Reading a minibinder interface on an Aureimonas DUF2380 protein

The target is a DUF2380 domain-containing protein from Aureimonas: MSLRLLALPLILAALFGTEATAEPRLAVMPFDYVDTSGEPVDQSADHARRMGLFRETLQGALGAEGKVEAVELPCTRDGCTPANSRPLDLLDSARSVSADFIVLGAVQKMSTLISSGWVNVIDVDRGQVALARKLSFRGDNDEAFRRAAGFAADDIVRNLPAVAGSGAAK

The starting design is a minibinder of 75 residues: SKEEEKKLYKELFKIMFKGAQKPELWIFMQIIWQMLHSGKAGEYEEEYKKMLEEHPEHKELIKKAYELAKKINKA

Here is the predicted structure of the unmutated complex.
Amino acid sequence: MSLRLLALPLILAALFGTEATAEPRLAVMPFDYVDTSGEPVDQSADHARRMGLFRETLQGALGAEGKVEAVELPCTRDGCTPANSRPLDLLDSARSVSADFIVLGAVQKMSTLISSGWVNVIDVDRGQVALARKLSFRGDNDEAFRRAAGFAADDIVRNLPAVAGSGAAK
Amino acid sequence: SKEEEKKLYKELFKIMFKGAQKPELWIFMQIIWQMLHSGKAGEYEEEYKKMLEEHPEHKELIKKAYELAKKINKA
Repeated sequence: MSLRLLALPLILAALFGTEATAEPRLAVMPFDYVDTSGEPVDQSADHARRMGLFRETLQGALGAEGKVEAVELPCTRDGCTPANSRPLDLLDSARSVSADFIVLGAVQKMSTLISSGWVNVIDVDRGQVALARKLSFRGDNDEAFRRAAGFAADDIVRNLPAVAGSGAAK
Repeated sequence: SKEEEKKLYKELFKIMFKGAQKPELWIFMQIIWQMLHSGKAGEYEEEYKKMLEEHPEHKELIKKAYELAKKINKA
């Protein structure tokens, strides 16, 4: 019996074990928007467009570092948000694209320039929140919404246990 | 008024964040969010009572969220 025959099975097992750790797959949906600023000007069309920018930027930024795979959450109609979507239907939709997590939330315009919000990452298998984060930003323009989405993506990648725990002993 | 609505939404967002820290409550928090957008709080009374029964340890948070959503729908 050669020592080389015994080494081949060990190397194969090590390679399979290493490759079995797949990156999480996150399905991103549009966020809700609520304007409670009290401004007299109707800005709803601008804000709807900016929430599209927010989702696109968030999805792109989540996938940018190769630590997660970010995909679009399928929707049976245009404009699916948490407000008009049943939680169990969201879980089924995520399963249809083999997502491990759903990213959803809402943004509220608090004043002329200040926005607040919440971001939830839902564990699809458990049907439970895996991560809950606050969002806060200044500016009511495209750049501010893009920057906020980029910050939210970075925050998720840093704090979601399935991603953040990969190298740390503690 | 718009200022009262703003205060209620601010408090509700605070509670939505607290509810999200309790993984088992996210479905209820989504129901609260849907109540705000439908304006039909009465349609969710059965779900509310069910959540109170299933999660007695979260009773105060569940009650506070439901009452805030009802106030916002009336304002």

The site on the target spans a set of strands and the loops and helix beside them. The binder's first helix lays Phe13 and Phe17 across the strands, against target residues including Trp118 and Lys134. Its second helix sets Trp26 among the target's Pro87, Leu91, Ile122 and Val129, and Trp33 beside the target's Asp32.

All structures and effects on binding here are computed predictions, and none has been checked by experiment. Each design is compared with the parent sequence, meaning the best design so far, and its edits carry forward only if it ranks higher.

What happens when Y9W and A20F put larger aromatic side chains on the first helix?

Result: The design ranks far higher and becomes the parent sequence. The binder's Trp9 keeps the tyrosine's contacts with target Val34 and Thr36 but leaves Gln108. Where Ala20 only grazed the target, Phe20 rests against its Trp118 and Asn120. Either ring could help by burying more surface, and because the edits arrive together, neither can take the credit.

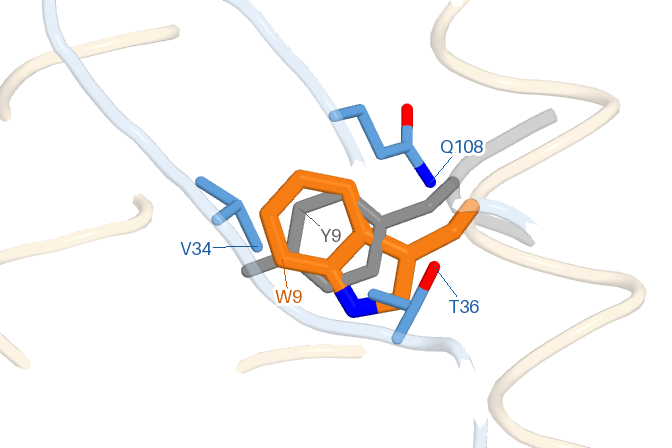
Y9W beside Val34, Thr36 and Gln108, with the old side chain gray, the new one orange and target residues blue. Each close-up shows one of several predicted models, with close polar atoms joined by dashes; the description keeps to bonds found in a majority of the models.

How does W26I, which swaps a double ring for a branched side chain on the second helix, fare?

Result: It ranks far lower. In the parent sequence, Trp26 lies against target Pro87, Leu91, Ile122, Gly127, Gln128 and Val129, and hydrogen-bonds to the Gly127 backbone. With isoleucine, the binder cannot be placed reliably. Isoleucine is hydrophobic too, but probably too short to span this broad patch.

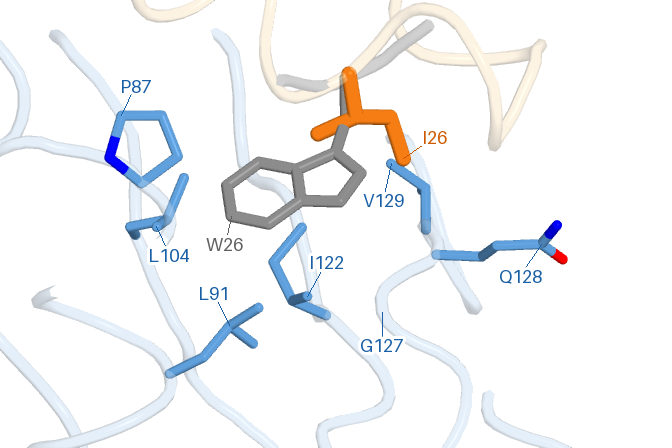
W26I laid onto the parent's pose, among target residues including Pro87, Leu91, Ile122 and Val129.

What if W26I is paired with F17D on the first helix?

Result: This design also ranks far lower. It gives up both the Trp26 ring and the Phe17 ring, which lay along target Ala132, Arg133 and Lys134, and no dependable pose emerges. Since W26I alone is so costly, the pair says little about the aspartate.

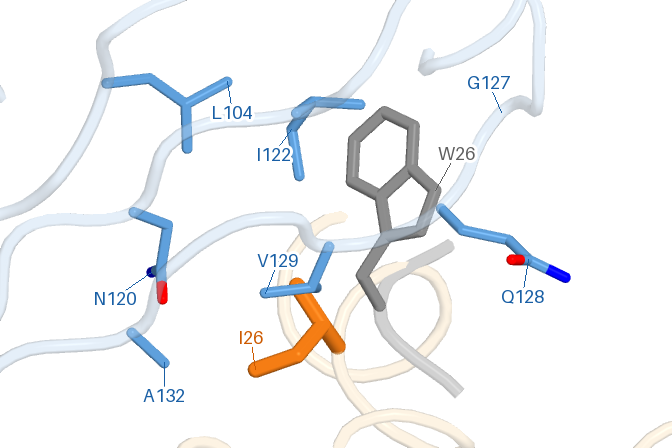
W26I near target Ile122, Gly127, Gln128 and Val129.

What comes of E47Q, which removes a negative charge from the third helix?

Result: The design ranks about level with the parent sequence, which is retained. Neither glutamate nor glutamine keeps a contact with the target here. Elsewhere, the binder's Trp26 loses its hydrogen bond to target Gly127 and its contact with Gln128, suggesting that those interactions are dispensable.

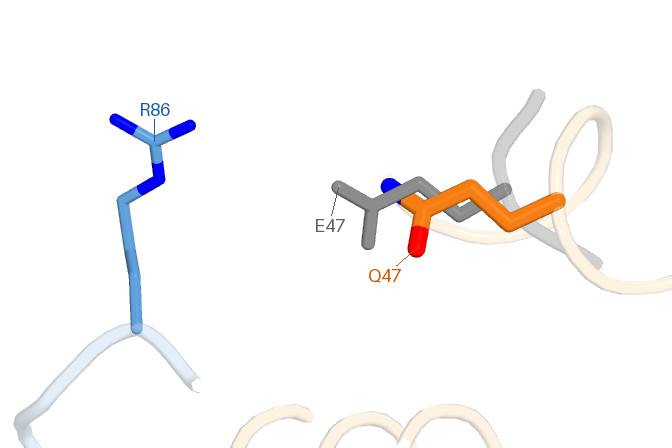
E47Q, shown with target Arg86.

Where does W26F, with its single aromatic ring, place the design?

Result: It ranks higher, and Phe26 is carried forward. The smaller ring still meets target Pro87, Ile122, Gln128 and Val129, though it no longer reaches Leu91 or Gly127. One turn along, the binder's Gln30 gains hydrogen bonds to the backbone of target Pro82 and Ser85 and a contact with Leu90, while binder Phe17 and Gln34 slip off target Ala132 and Ala83, respectively. In this sequence, phenylalanine may let the second helix settle more favorably.

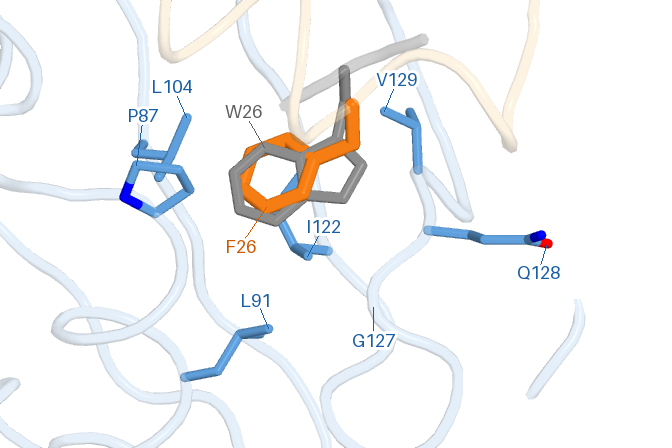
W26F amid target Pro87, Leu91, Ile122, Gln128 and Val129.

How does the design respond when F17D and K18E make neighboring positions on the first helix acidic?

Result: It ranks far lower. The binder's Asp17 forms a salt bridge with target Lys134 but lacks the ring's contact with Arg133, and position 18 stays clear of the target. Binder Pro23 and Gln30 also lose their hydrogen bonds to the target backbone. An exposed salt bridge is plausibly a poor trade for aromatic packing, although the two edits are not separated here.

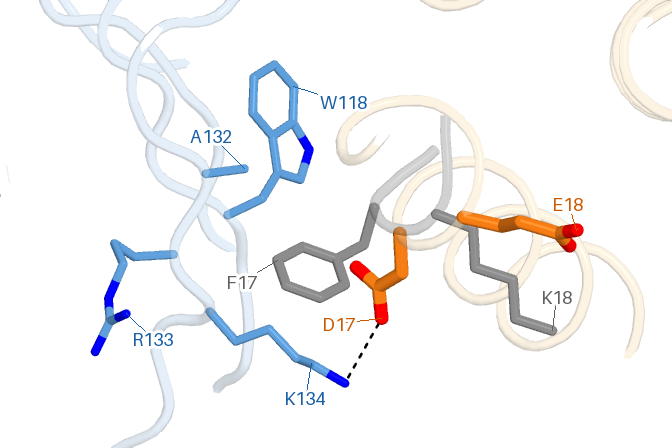
F17D and K18E with target Trp118, Ala132, Arg133 and Lys134.

What does F20I, a change from aromatic to aliphatic on the first helix, do?

Result: The design ranks far lower. The parent's Phe20 rests on target Trp118 and Asn120, whereas the isoleucine variant has no trustworthy pose. Isoleucine branches close to the backbone and may fit awkwardly here, but there are no new contacts with which to check that idea.

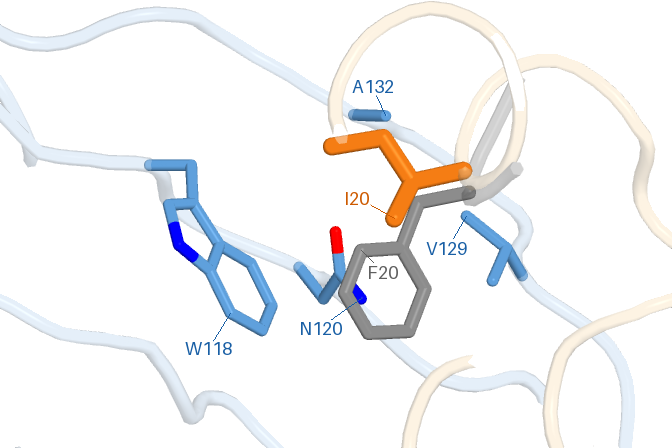
F20I near target Trp118, Asn120, Val129 and Ala132.

And what about F20S, which puts a small polar side chain in that place?

Result: It ranks about the same, so Phe20 stays. Serine merely brushes target Asn120, Val129 and Ala132. The binder's Gln21 also loses a hydrogen bond to target Ala132, and its Trp33 a contact with target Val34. The ring at position 20 appears optional, so isoleucine's problem is more likely its shape than the loss of aromatic packing.

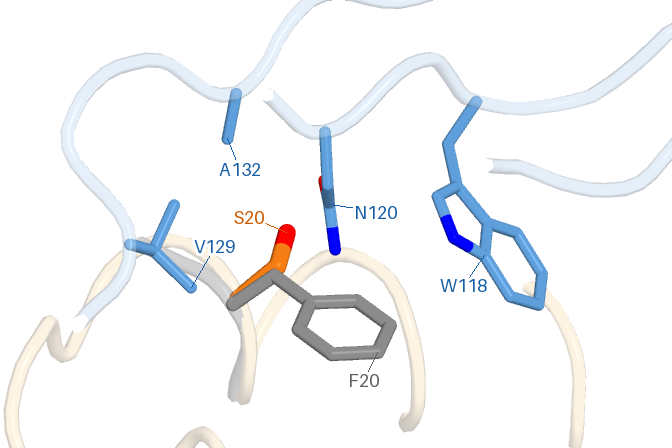
F20S with target Trp118, Asn120, Val129 and Ala132.

What follows from F13A on the first helix together with Q34I on the second?

Result: The pair ranks far lower. The binder's Phe13 covers target Ala106, Val107, Gln108, Gly117 and Trp118, while alanine scarcely reaches Gln108. Binder position 34 shifts from target Arg86 to Ala83 and becomes nonpolar. Uncovering the strand surface is a likely cost, but Q34I may contribute as well.

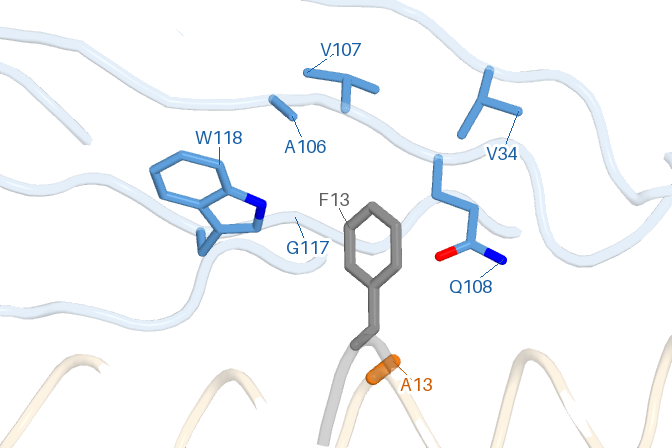
F13A over target Ala106, Val107, Gln108, Gly117 and Trp118.

How does F26D, which puts a short acidic side chain on the second helix, compare?

Result: It ranks far lower than the parent sequence. The binder's Asp26 touches target Val129 and hydrogen-bonds to its backbone, but abandons Pro87, Ile122 and Gln128. Binder Pro23 and Gln30 lose their hydrogen bonds, although Gln34 gains one to target Pro82. A carboxylate is costly to take out of water and probably ill suited to this largely nonpolar patch.

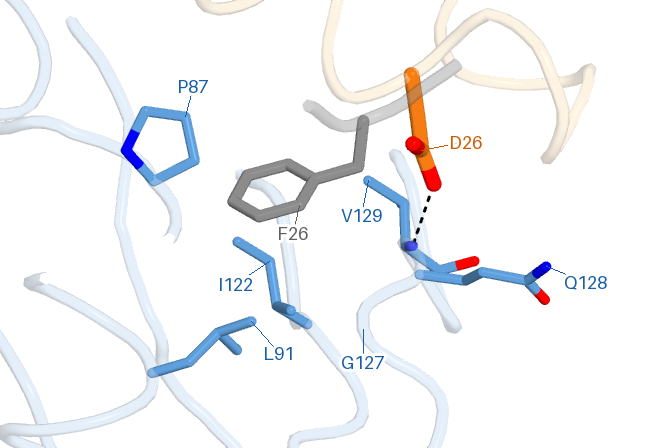
F26D among target Pro87, Ile122, Gln128 and Val129.

What is the effect of I27K, which adds a positive charge one position along?

Result: This design ranks far lower. The binder's Ile27 leans on target Pro87, and with lysine the arrangement of the complex becomes uncertain. The proline ring offers a nonpolar surface, which isoleucine presumably covers better than a flexible, charged side chain.

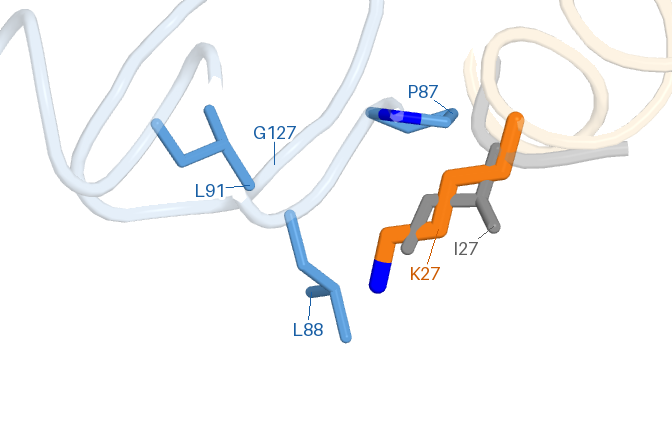
I27K beside target Pro87, Leu88, Leu91 and Gly127.

What is the effect of I31E, which adds a negative charge a turn farther on?

Result: The design ranks higher, and Glu31 joins the parent sequence. Both isoleucine and glutamate touch target Pro87, so the contacts do not explain the gain. Possibly glutamate keeps its carbon stem against the proline while its charged tip faces water.

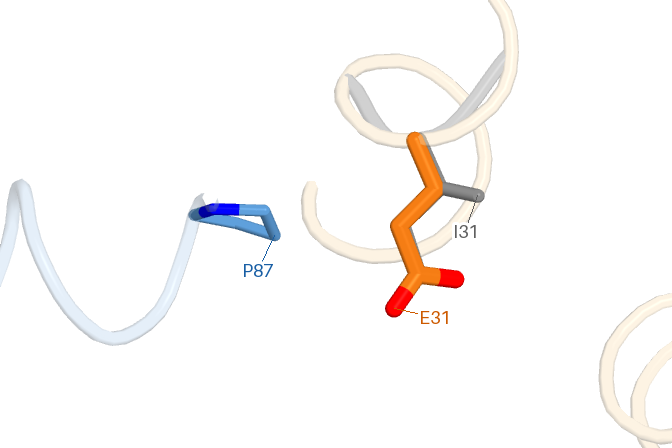
I31E next to target Pro87.

How does the charge reversal K18E fare by itself?

Result: The ranking is essentially unchanged, and Lys18 is kept. Neither side chain engages the target steadily. This points to F17D as the likely source of the earlier drop with F17D and K18E.

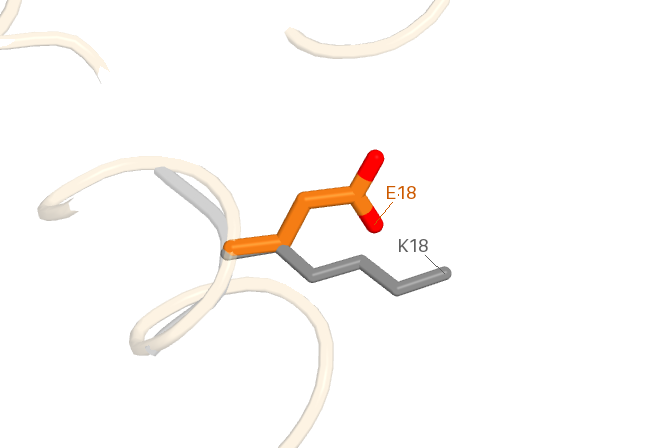
K18E, with no target residue near enough to be drawn.

What happens when K18E is combined with F26W?

Result: The design ranks lower. The binder's Trp26 again reaches target Leu91 and hydrogen-bonds to Gly127, and binder Lys6 and Gln34 gain hydrogen bonds to the target backbone. However, the binder's Phe13 loses target Val34, Ala106 and Val107. Glu18 makes no lasting contact and is neutral alone, so tryptophan is the likelier cause, perhaps by shifting the binder at the expense of Phe13.

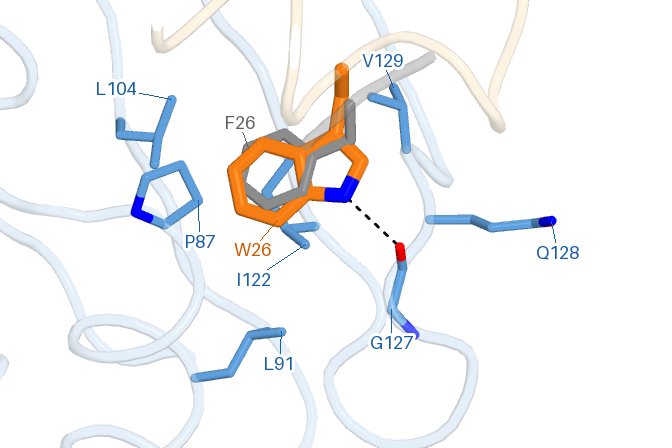
F26W surrounded by target Pro87, Leu91, Ile122, Gly127 and Val129.

Where do K6L on the first helix and W33H on the second leave the design?

Result: It ranks far lower, with no reliable placement on the target. In the parent sequence, Lys6 only skims target Thr36, Ser37 and Met110. The binder's Trp33, in contrast, hydrogen-bonds to target Asp32 and nestles among Val34, Pro82, Ala83, Ala106 and Trp118. Histidine can donate a hydrogen bond but fills less space, which makes W33H the stronger suspect, though it is not tested alone.

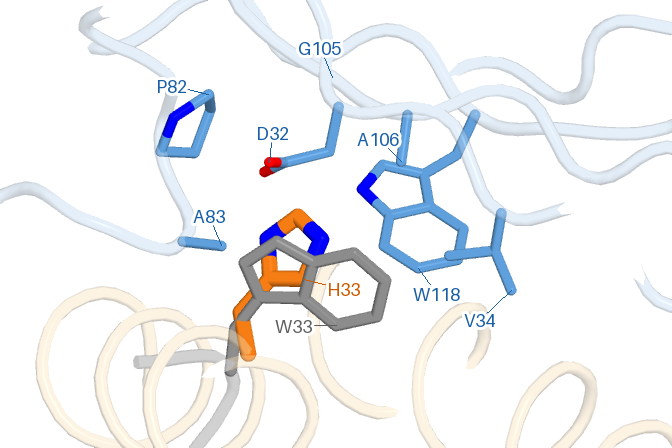
W33H among target Asp32, Val34, Pro82, Ala83, Ala106 and Trp118.

What does P23M, which trades a rigid residue for a flexible one early in the second helix, bring?

Result: The design ranks far lower. The binder's Pro23 sits against target Gln128, and its backbone hydrogen-bonds to that of target Val129. The methionine variant yields no convincing pose. Proline restricts the backbone and often suits the start of a helix, so it may hold this segment in the shape needed for that pairing.

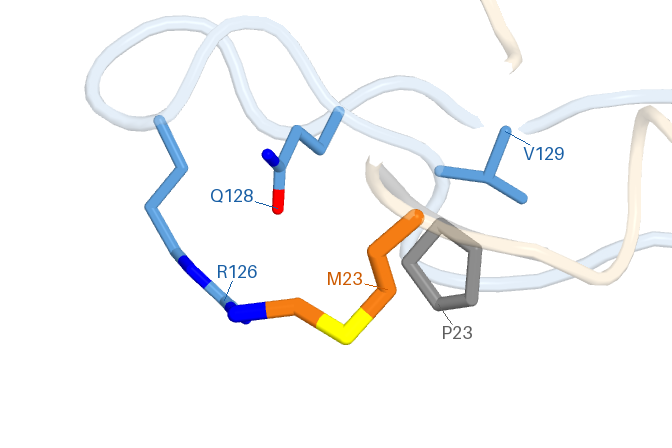
P23M beside target Arg126, Gln128 and Val129.

How does K6S, which shortens a side chain near the start of the first helix, turn out?

Result: It ranks about even with the parent sequence and is not adopted. Serine replaces the lysine's glancing contacts with a hydrogen bond to the backbone of target Thr36, and binder Lys10 gains one to target Met110. Such bonds to loops probably compete with water and bring little net benefit.

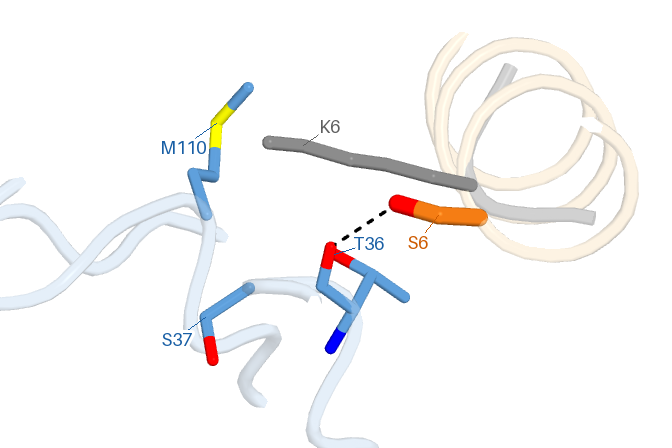
K6S near target Thr36, Ser37 and Met110.

What happens when F26W is combined with F28P, both on the second helix?

Result: The design ranks higher, and both edits are kept. The binder's Trp26 adds target Leu91 and Gly127 to the phenylalanine's contacts and drops Gln128. Binder Phe17 gains target Trp118, and binder Gln30 exchanges packing against target Leu90 for Pro82. Position 28 has no stable target contact before or after, so any effect is presumably indirect. Proline may bend the helix enough to accommodate the larger ring, but the gain belongs to the pair.

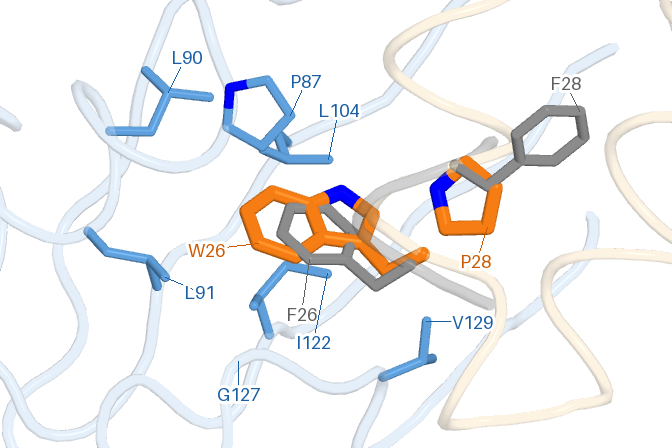
F26W and F28P with target Pro87, Leu90, Leu91, Ile122 and Val129.

This last design is the best overall and ranks far higher than the start, with a confidently predicted interface. It carries Y9W, A20F, F28P and I31E, with position 26 back at tryptophan.

Its sequence is: SKEEEKKLWKELFKIMFKGFQKPELWIPMQEIWQMLHSGKAGEYEEEYKKMLEEHPEHKELIKKAYELAKKINKA

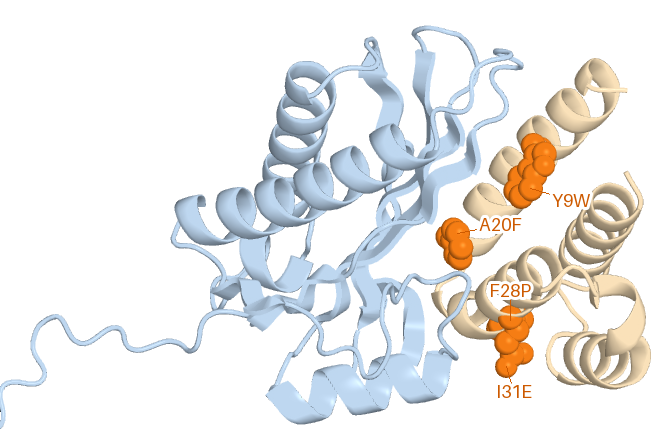
The whole final complex, with the target pale blue, the binder pale orange and side chains that differ from the start as orange spheres.

For this target, the predictions favor a binder that presents aromatic side chains from two helices. On the first, Phe13 and Phe17 cover the target strands around Trp118, while Trp9 meets target Val34 and Thr36. On the second, Trp33 combines broad packing with a hydrogen bond to target Asp32. The evidence for these positions comes from paired edits. Single edits show that binder position 26 favors a ring against target Pro87, Ile122 and Val129, and the choice between phenylalanine and tryptophan appears to depend on the surrounding sequence.

Around those rings, predicted binding is best with proline at binder position 23, nonpolar isoleucine at 27, glutamate at 31, and proline at 28 alongside Trp26. The binder's Gln30 and Gln34 supply hydrogen bonds to the backbone of a target loop. Binder positions 6, 18 and 47 tolerate the polar replacements tried, and position 20 accepts phenylalanine or serine. The changes to avoid are isoleucine at 20 or 26, methionine at 23, lysine at 27, and small or acidic replacements for the main rings, even when they offer a new hydrogen bond or salt bridge.